Interviewer: The target is bacterial MurD, with this sequence: MERIRGVDGVLFVNDSKATNAEAAAPALAAYPRIRWIVGGQAKTRELGETAKSLSHVVKAYTIGEAGPMFAALLGEAGVDVAECETLEKATKCAAEDSQAGDTILLSPAAASFDQFKDFEDRGDAFKRLVGEL

The starting minibinder is: NLYYYFRRLIRRLQDTLTDLADQIPDPEERRFFNRLVEIVIYELFDIVERMEQRYREEERRHGGGFGFFGFR

This is the structural model for those sequences.
């Protein structure tokens, strides 16, 4: 997990290396109020270990090929969801929605190959988008 | 069960490989290695998912698991 920026009580965290639910779960547990950017390329219909920390998730912002799947799963679990399709829209929407005490978390629980070269490319894109806010 | 065991094992492998990648000083070599890690980990999870789906299909039809995860 890489802390990018803290502005007006809003924290931005890059966890792009979280390419599956098991890898994403620690970040969801670590922060109390999460605006969760989630999605990419995934083969399984499940939240896995991330399900244990959904009480920390204020709103999810789904992206990528698995975005509709995550939106369905999270909606069924009672989480507020915005279907953003792209990392750019998700980052902007999460920032616009945010308030002091929120963490905007890229912990995608999915592989990056549908929209990026690799997870480092996805993380670099997130950092650039955050820098442009 | 064996399904969740393999998922945890793959997760531990992923952690080890990304920690090793962090020790690579050249950014381009590190990025290349991490890309390979992402591919391999994705494929390992895909294999485990396909085997679990096959096991569930056999359980539904025959009242007991048969296939890779039923094989111990």

Designer: All structures and binding outcomes here are computed predictions, not measurements.

Interviewer: Does I39M help or hurt binding?

Designer: Neither, in the prediction. On the binder's second helix, methionine rests against the target's F113 just as isoleucine does, so either hydrophobic side chain seems adequate. The parent keeps isoleucine.

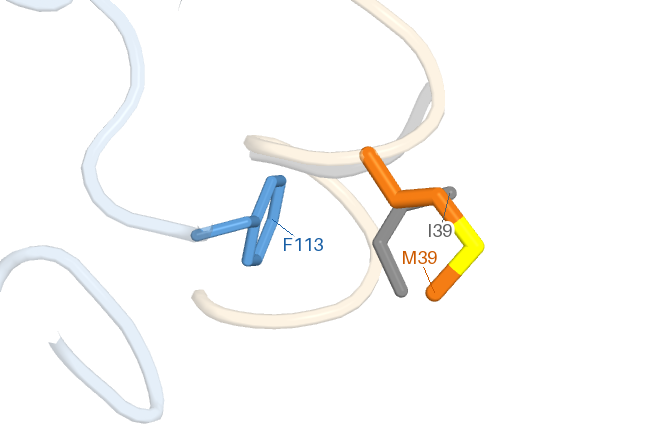
I39M beside target F113, with the old side chain gray, the new one orange and target residues blue. Dashes in these pictures mark polar contacts in a single prediction; only those that persist from model to model count as bonds in the text.

Interviewer: How would you characterise E49T?

Designer: Predicted binding is unchanged. Further along that helix, threonine keeps glutamate's hydrogen bond to target T44 and removes a negative charge near target E46. Easing that possible repulsion brings no evident benefit, and glutamate stays.

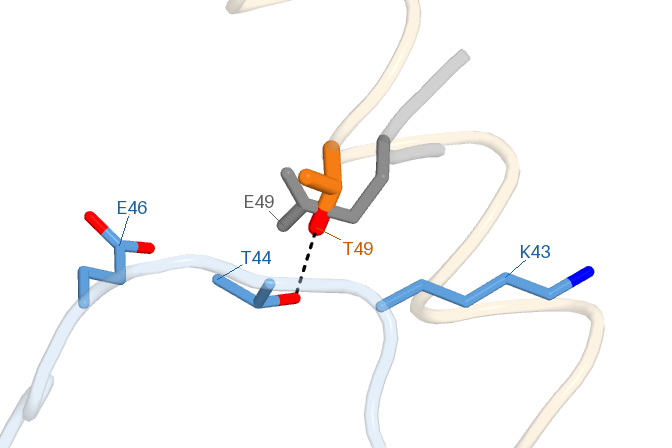
E49T with target K43, T44 and E46.

Interviewer: Is Y42F likely to make the binder stickier?

Designer: No, it is likely unchanged. Also on the second helix, phenylalanine lies against target Q41, K43 and A111, as tyrosine does. The hydroxyl looks dispensable, but the mutation is not kept.

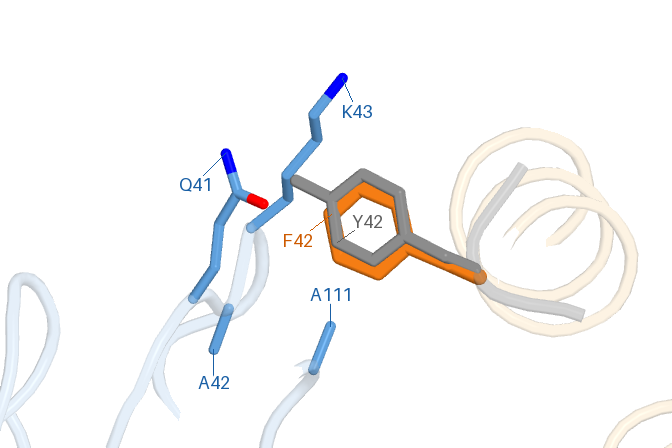
Y42F with target Q41, A42, K43 and A111.

Interviewer: True or false: E49D strengthens binding.

Designer: False; predicted binding is essentially unchanged, so the parent stands. The shorter aspartate still hydrogen-bonds to target T44. Elsewhere, binder R7 loses its salt bridges to target E22 and E46, while binder R30 gains one to target E120, perhaps compensating.

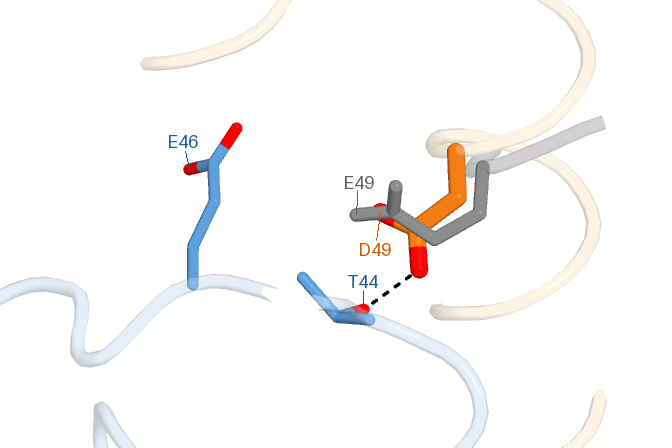
E49D with target T44 and E46.

Interviewer: Does R7L help or hurt?

Designer: It hurts predicted binding badly and is dropped. Arginine reaches from the first helix to the target's acidic E22 and E46, whereas leucine only grazes target T44 and E46. A long, positive side chain probably suits this patch, though the bridges alone cannot explain the drop, since they also vanish with E49D.

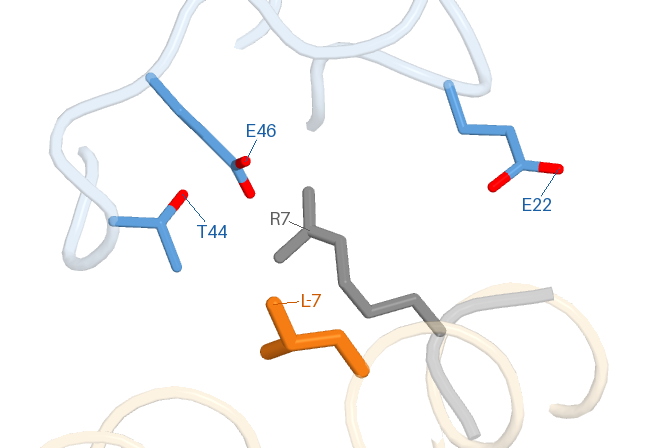
R7L with target E22, T44 and E46.

Interviewer: What is the outcome of E49Q?

Designer: Binding is predicted to hold level. Glutamine still touches target T44 but loses the hydrogen bond, suggesting that bond matters little here. The parent stays.

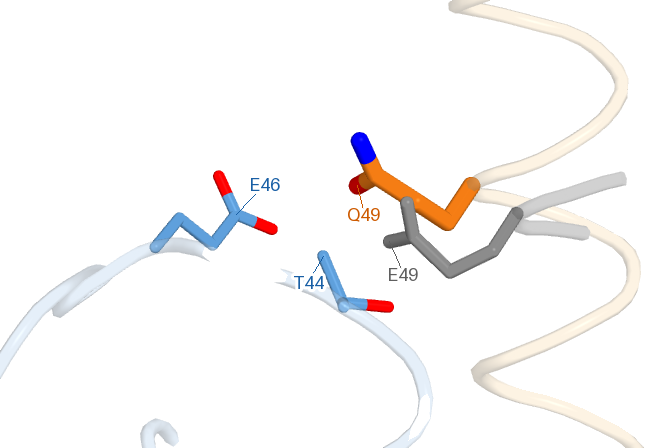
E49Q with target T44 and E46.

Interviewer: Would T18L make the binder stickier?

Designer: Yes, likely stickier, and it becomes the parent. Threonine, on the first helix, makes no lasting contact, while leucine reaches target K17 and F119. Covering the lysine's hydrocarbon stem and the aromatic ring plausibly explains the gain, which comes even though binder R7 loses its salt bridges.

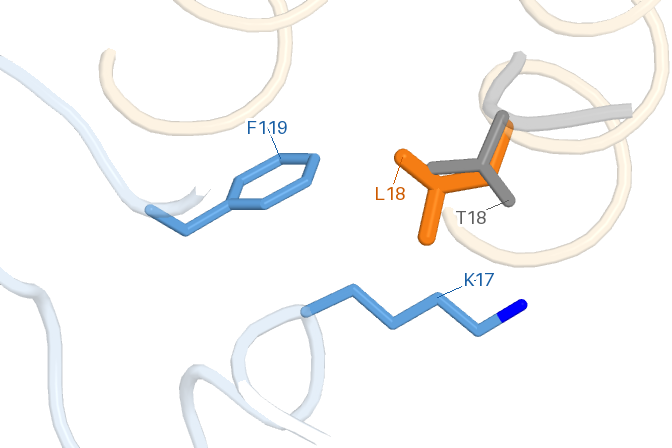
T18L with target K17 and F119.

Interviewer: True or false: R31F strengthens binding.

Designer: False; predicted binding gets much weaker, and arginine stays. From the second helix, it forms salt bridges with target D118 and D124 and leans on target E120. Phenylalanine hardly reaches these acids, and its nonpolar ring has no hydrogen bonds to offer them.

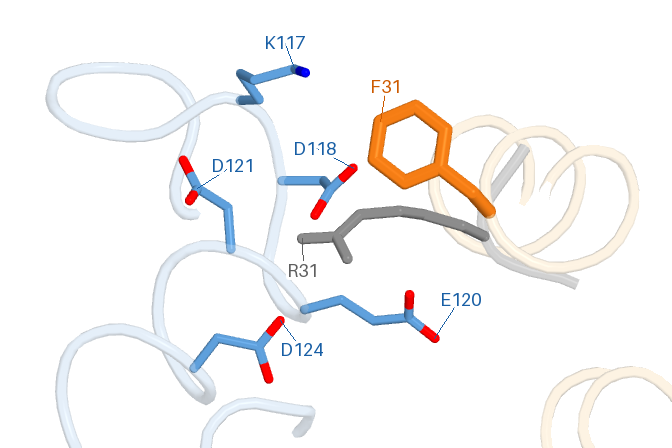
R31F with target K117, D118, E120, D121 and D124.

Interviewer: Does E38K help or hurt?

Designer: It hurts severely in the prediction and is discarded. Glutamate, on the second helix, nestles among target T19, F113, D118 and F119, hydrogen-bonding to target S112 and the backbone of S112 and F119. Lysine cannot accept such bonds, a likely cause, but the variant cannot be placed reliably, so its contacts are unknown.

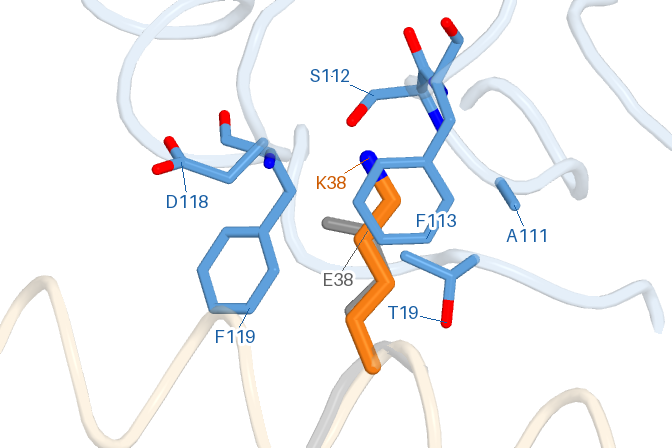
E38K laid onto the parent's pose, with target T19, A111, S112, F113, D118 and F119.

Interviewer: How would you describe the effect of I39V?

Designer: Predicted binding is unchanged. The smaller valine still meets target F113, so this contact seems tolerant of size. Isoleucine remains.

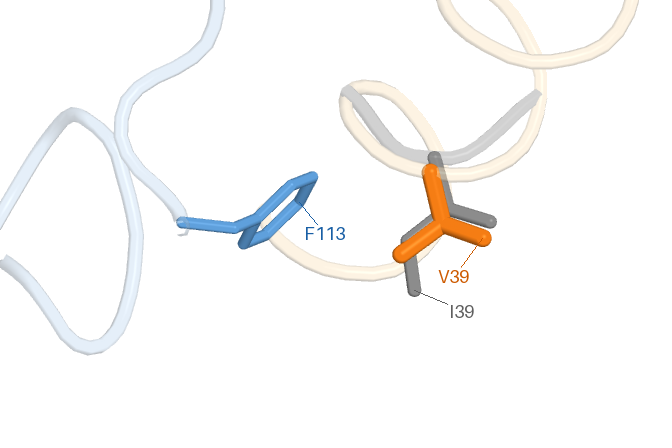
I39V with target F113.

Interviewer: Is D46Q likely to make it stickier?

Designer: No, likely about the same, and it is not kept. Aspartate, on the second helix, forms a salt bridge with target K43. Glutamine touches that lysine without the charge pairing, which therefore appears optional.

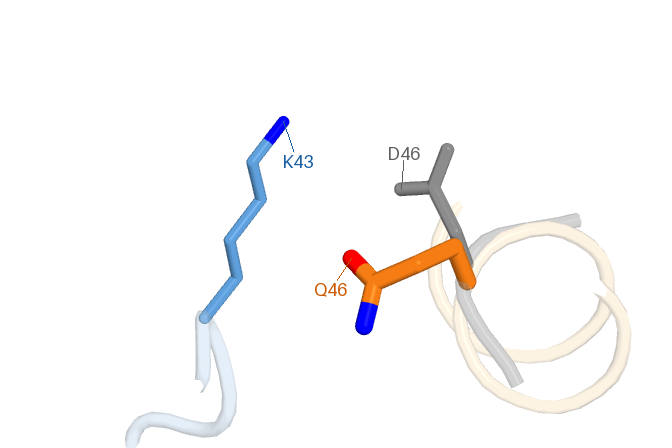
D46Q with target K43.

Interviewer: True or false: Y42E improves binding.

Designer: False; predicted binding weakens, so it is set aside. Glutamate keeps contact with target K43 but gives up tyrosine's contacts with target Q41 and A111. Despite the nearby lysine, this spot seems to prefer nonpolar surface to a negative charge.

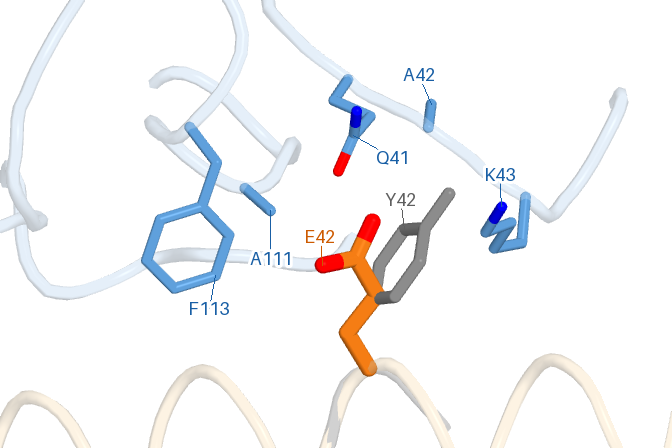
Y42E with target Q41, A42, K43, A111 and F113.

Interviewer: Does L18E help or hurt?

Designer: Neither, by prediction. Glutamate trades leucine's contacts with target K17 and F119 for a salt bridge to K17, and binder R7 regains its bridge to target E22. Charge pairing can apparently stand in for hydrophobic contact here. Leucine stays.

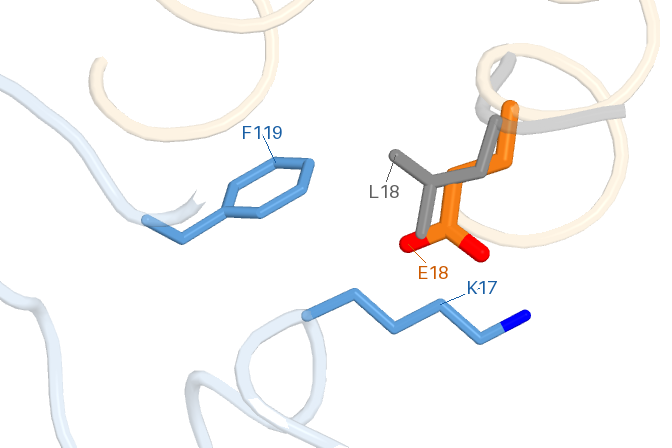
L18E with target K17 and F119.

Interviewer: How does R31Q fare?

Designer: Predicted binding is unchanged, and the parent stands. Glutamine loses the salt bridges but hydrogen-bonds to target D118 and stays against target E120. Set beside phenylalanine, this suggests the position needs a polar partner for the acids, not necessarily a charged one.

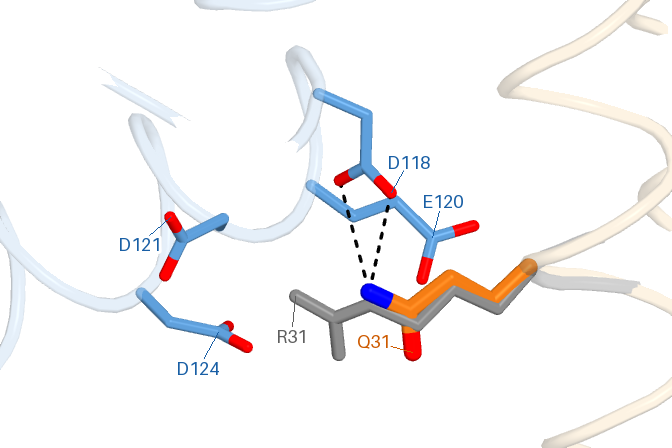
R31Q with target D118, E120, D121 and D124.

Interviewer: Would Y42L make the binder stickier?

Designer: Yes, it is predicted to, and it joins T18L in the parent. Leucine gives up target Q41, keeps target K43 and A111, and adds target F113. Binder E38 now touches target A111 too, and binder R7 bridges to target E22 and E46 again. The branched side chain may fit better than a ring, though those other shifts could contribute.

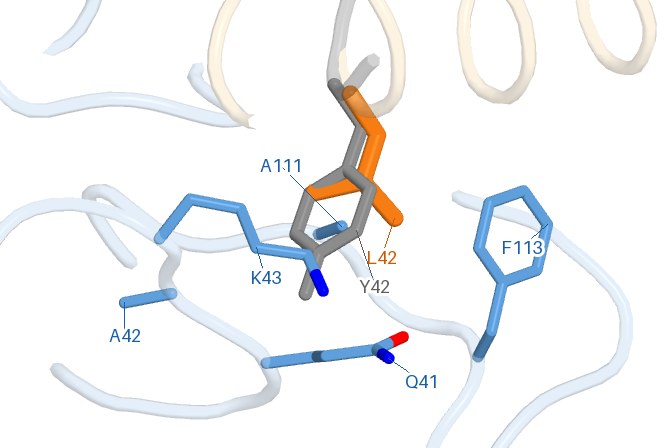
Y42L with target Q41, A42, K43, A111 and F113.

Interviewer: True or false: R35S strengthens binding.

Designer: False; modelled binding gets weaker, and arginine stays. On the second helix, it lies along target K117 and D118, despite sharing the lysine's charge. Serine touches only D118, so the lost surface probably outweighs any relief from repulsion.

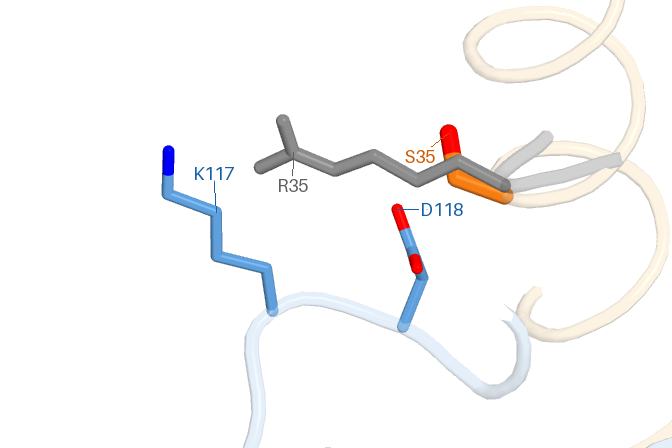
R35S with target K117 and D118.

Interviewer: Does R35K help or hurt?

Designer: It hurts predicted binding and is dropped. Lysine touches target F113 and D118 but not K117, and the salt bridges from binder R7 to target E22 and binder D46 to target K43 disappear. Positive charge alone seems insufficient; arginine's reach and flat tip may matter.

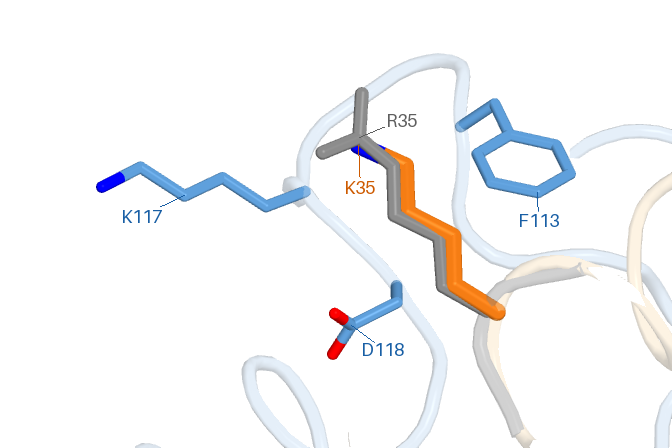
R35K with target F113, K117 and D118.

Interviewer: How would you characterise E59V?

Designer: Predicted binding is unchanged. Late in the second helix, neither side chain makes lasting contact with the target. Glutamate stays.

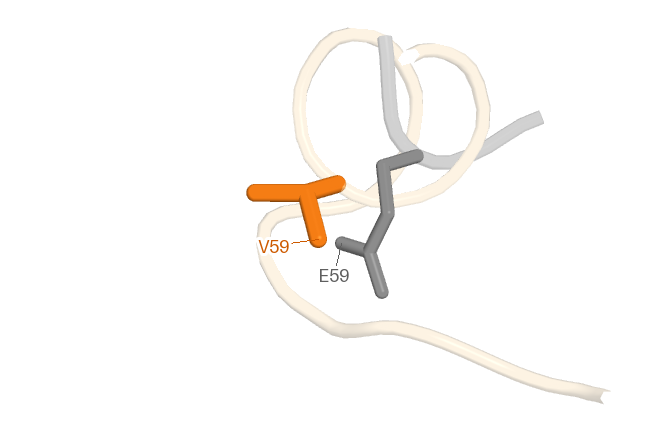
E59V, with no target residue close enough to be drawn.

Interviewer: On the present parent, is E49D likely to make the binder stickier?

Designer: No, likely less sticky, so it is not kept. Aspartate adds a hydrogen bond to target T44, which glutamate only touches, but binder R7 loses both salt bridges. That loss also occurs in the earlier, neutral E49D round, so the contacts do not fully explain the difference.

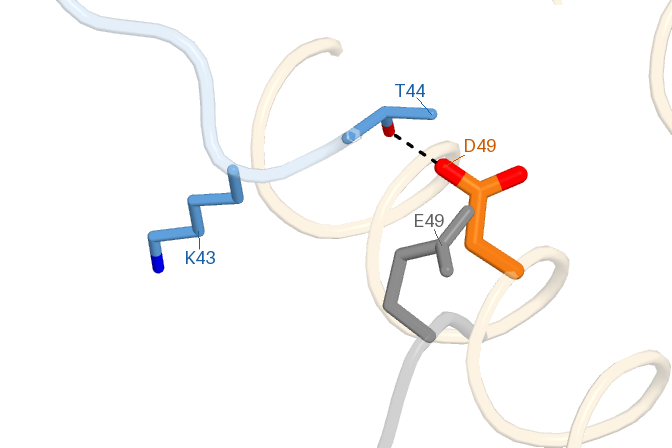
E49D with target K43 and T44.

Interviewer: Which design comes out best overall?

Designer: T18L+Y42L, which is predicted to bind better than the start and has a confidently modelled interface: NLYYYFRRLIRRLQDTLLDLADQIPDPEERRFFNRLVEIVILELFDIVERMEQRYREEERRHGGGFGFFGFR

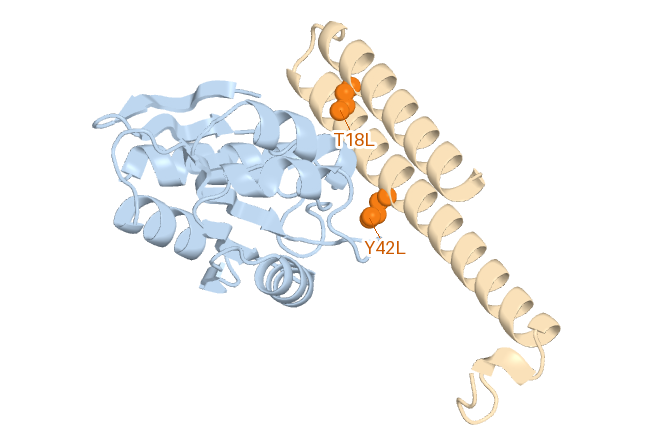
The final complex, with the target pale blue, the binder pale orange and the side chains changed by T18L+Y42L as orange spheres.

Interviewer: What does this target want from a binder?

Designer: The predictions favor keeping binder E38 hydrogen-bonded to the target loop around S112, R7 facing target E22 and E46, and R35 along target K117 and D118. Binder position 31 suits a polar side chain, arginine or glutamine, against the acids around target E120. Binder Q14 and N34 also hydrogen-bond to the target, but their importance is untested.

The predicted gains come from leucine at binder position 18, against target K17 and F119, where glutamate does about as well, and leucine at 42, against target K43, A111 and F113. Binder position 39 accepts several hydrophobic side chains, 46 tolerates losing its charge, and 49 is fairly permissive, though aspartate there can cost predicted binding.

The predictions argue most strongly against lysine at binder position 38, leucine at 7 and phenylalanine at 31, and also against glutamate at 42 and serine or lysine at 35.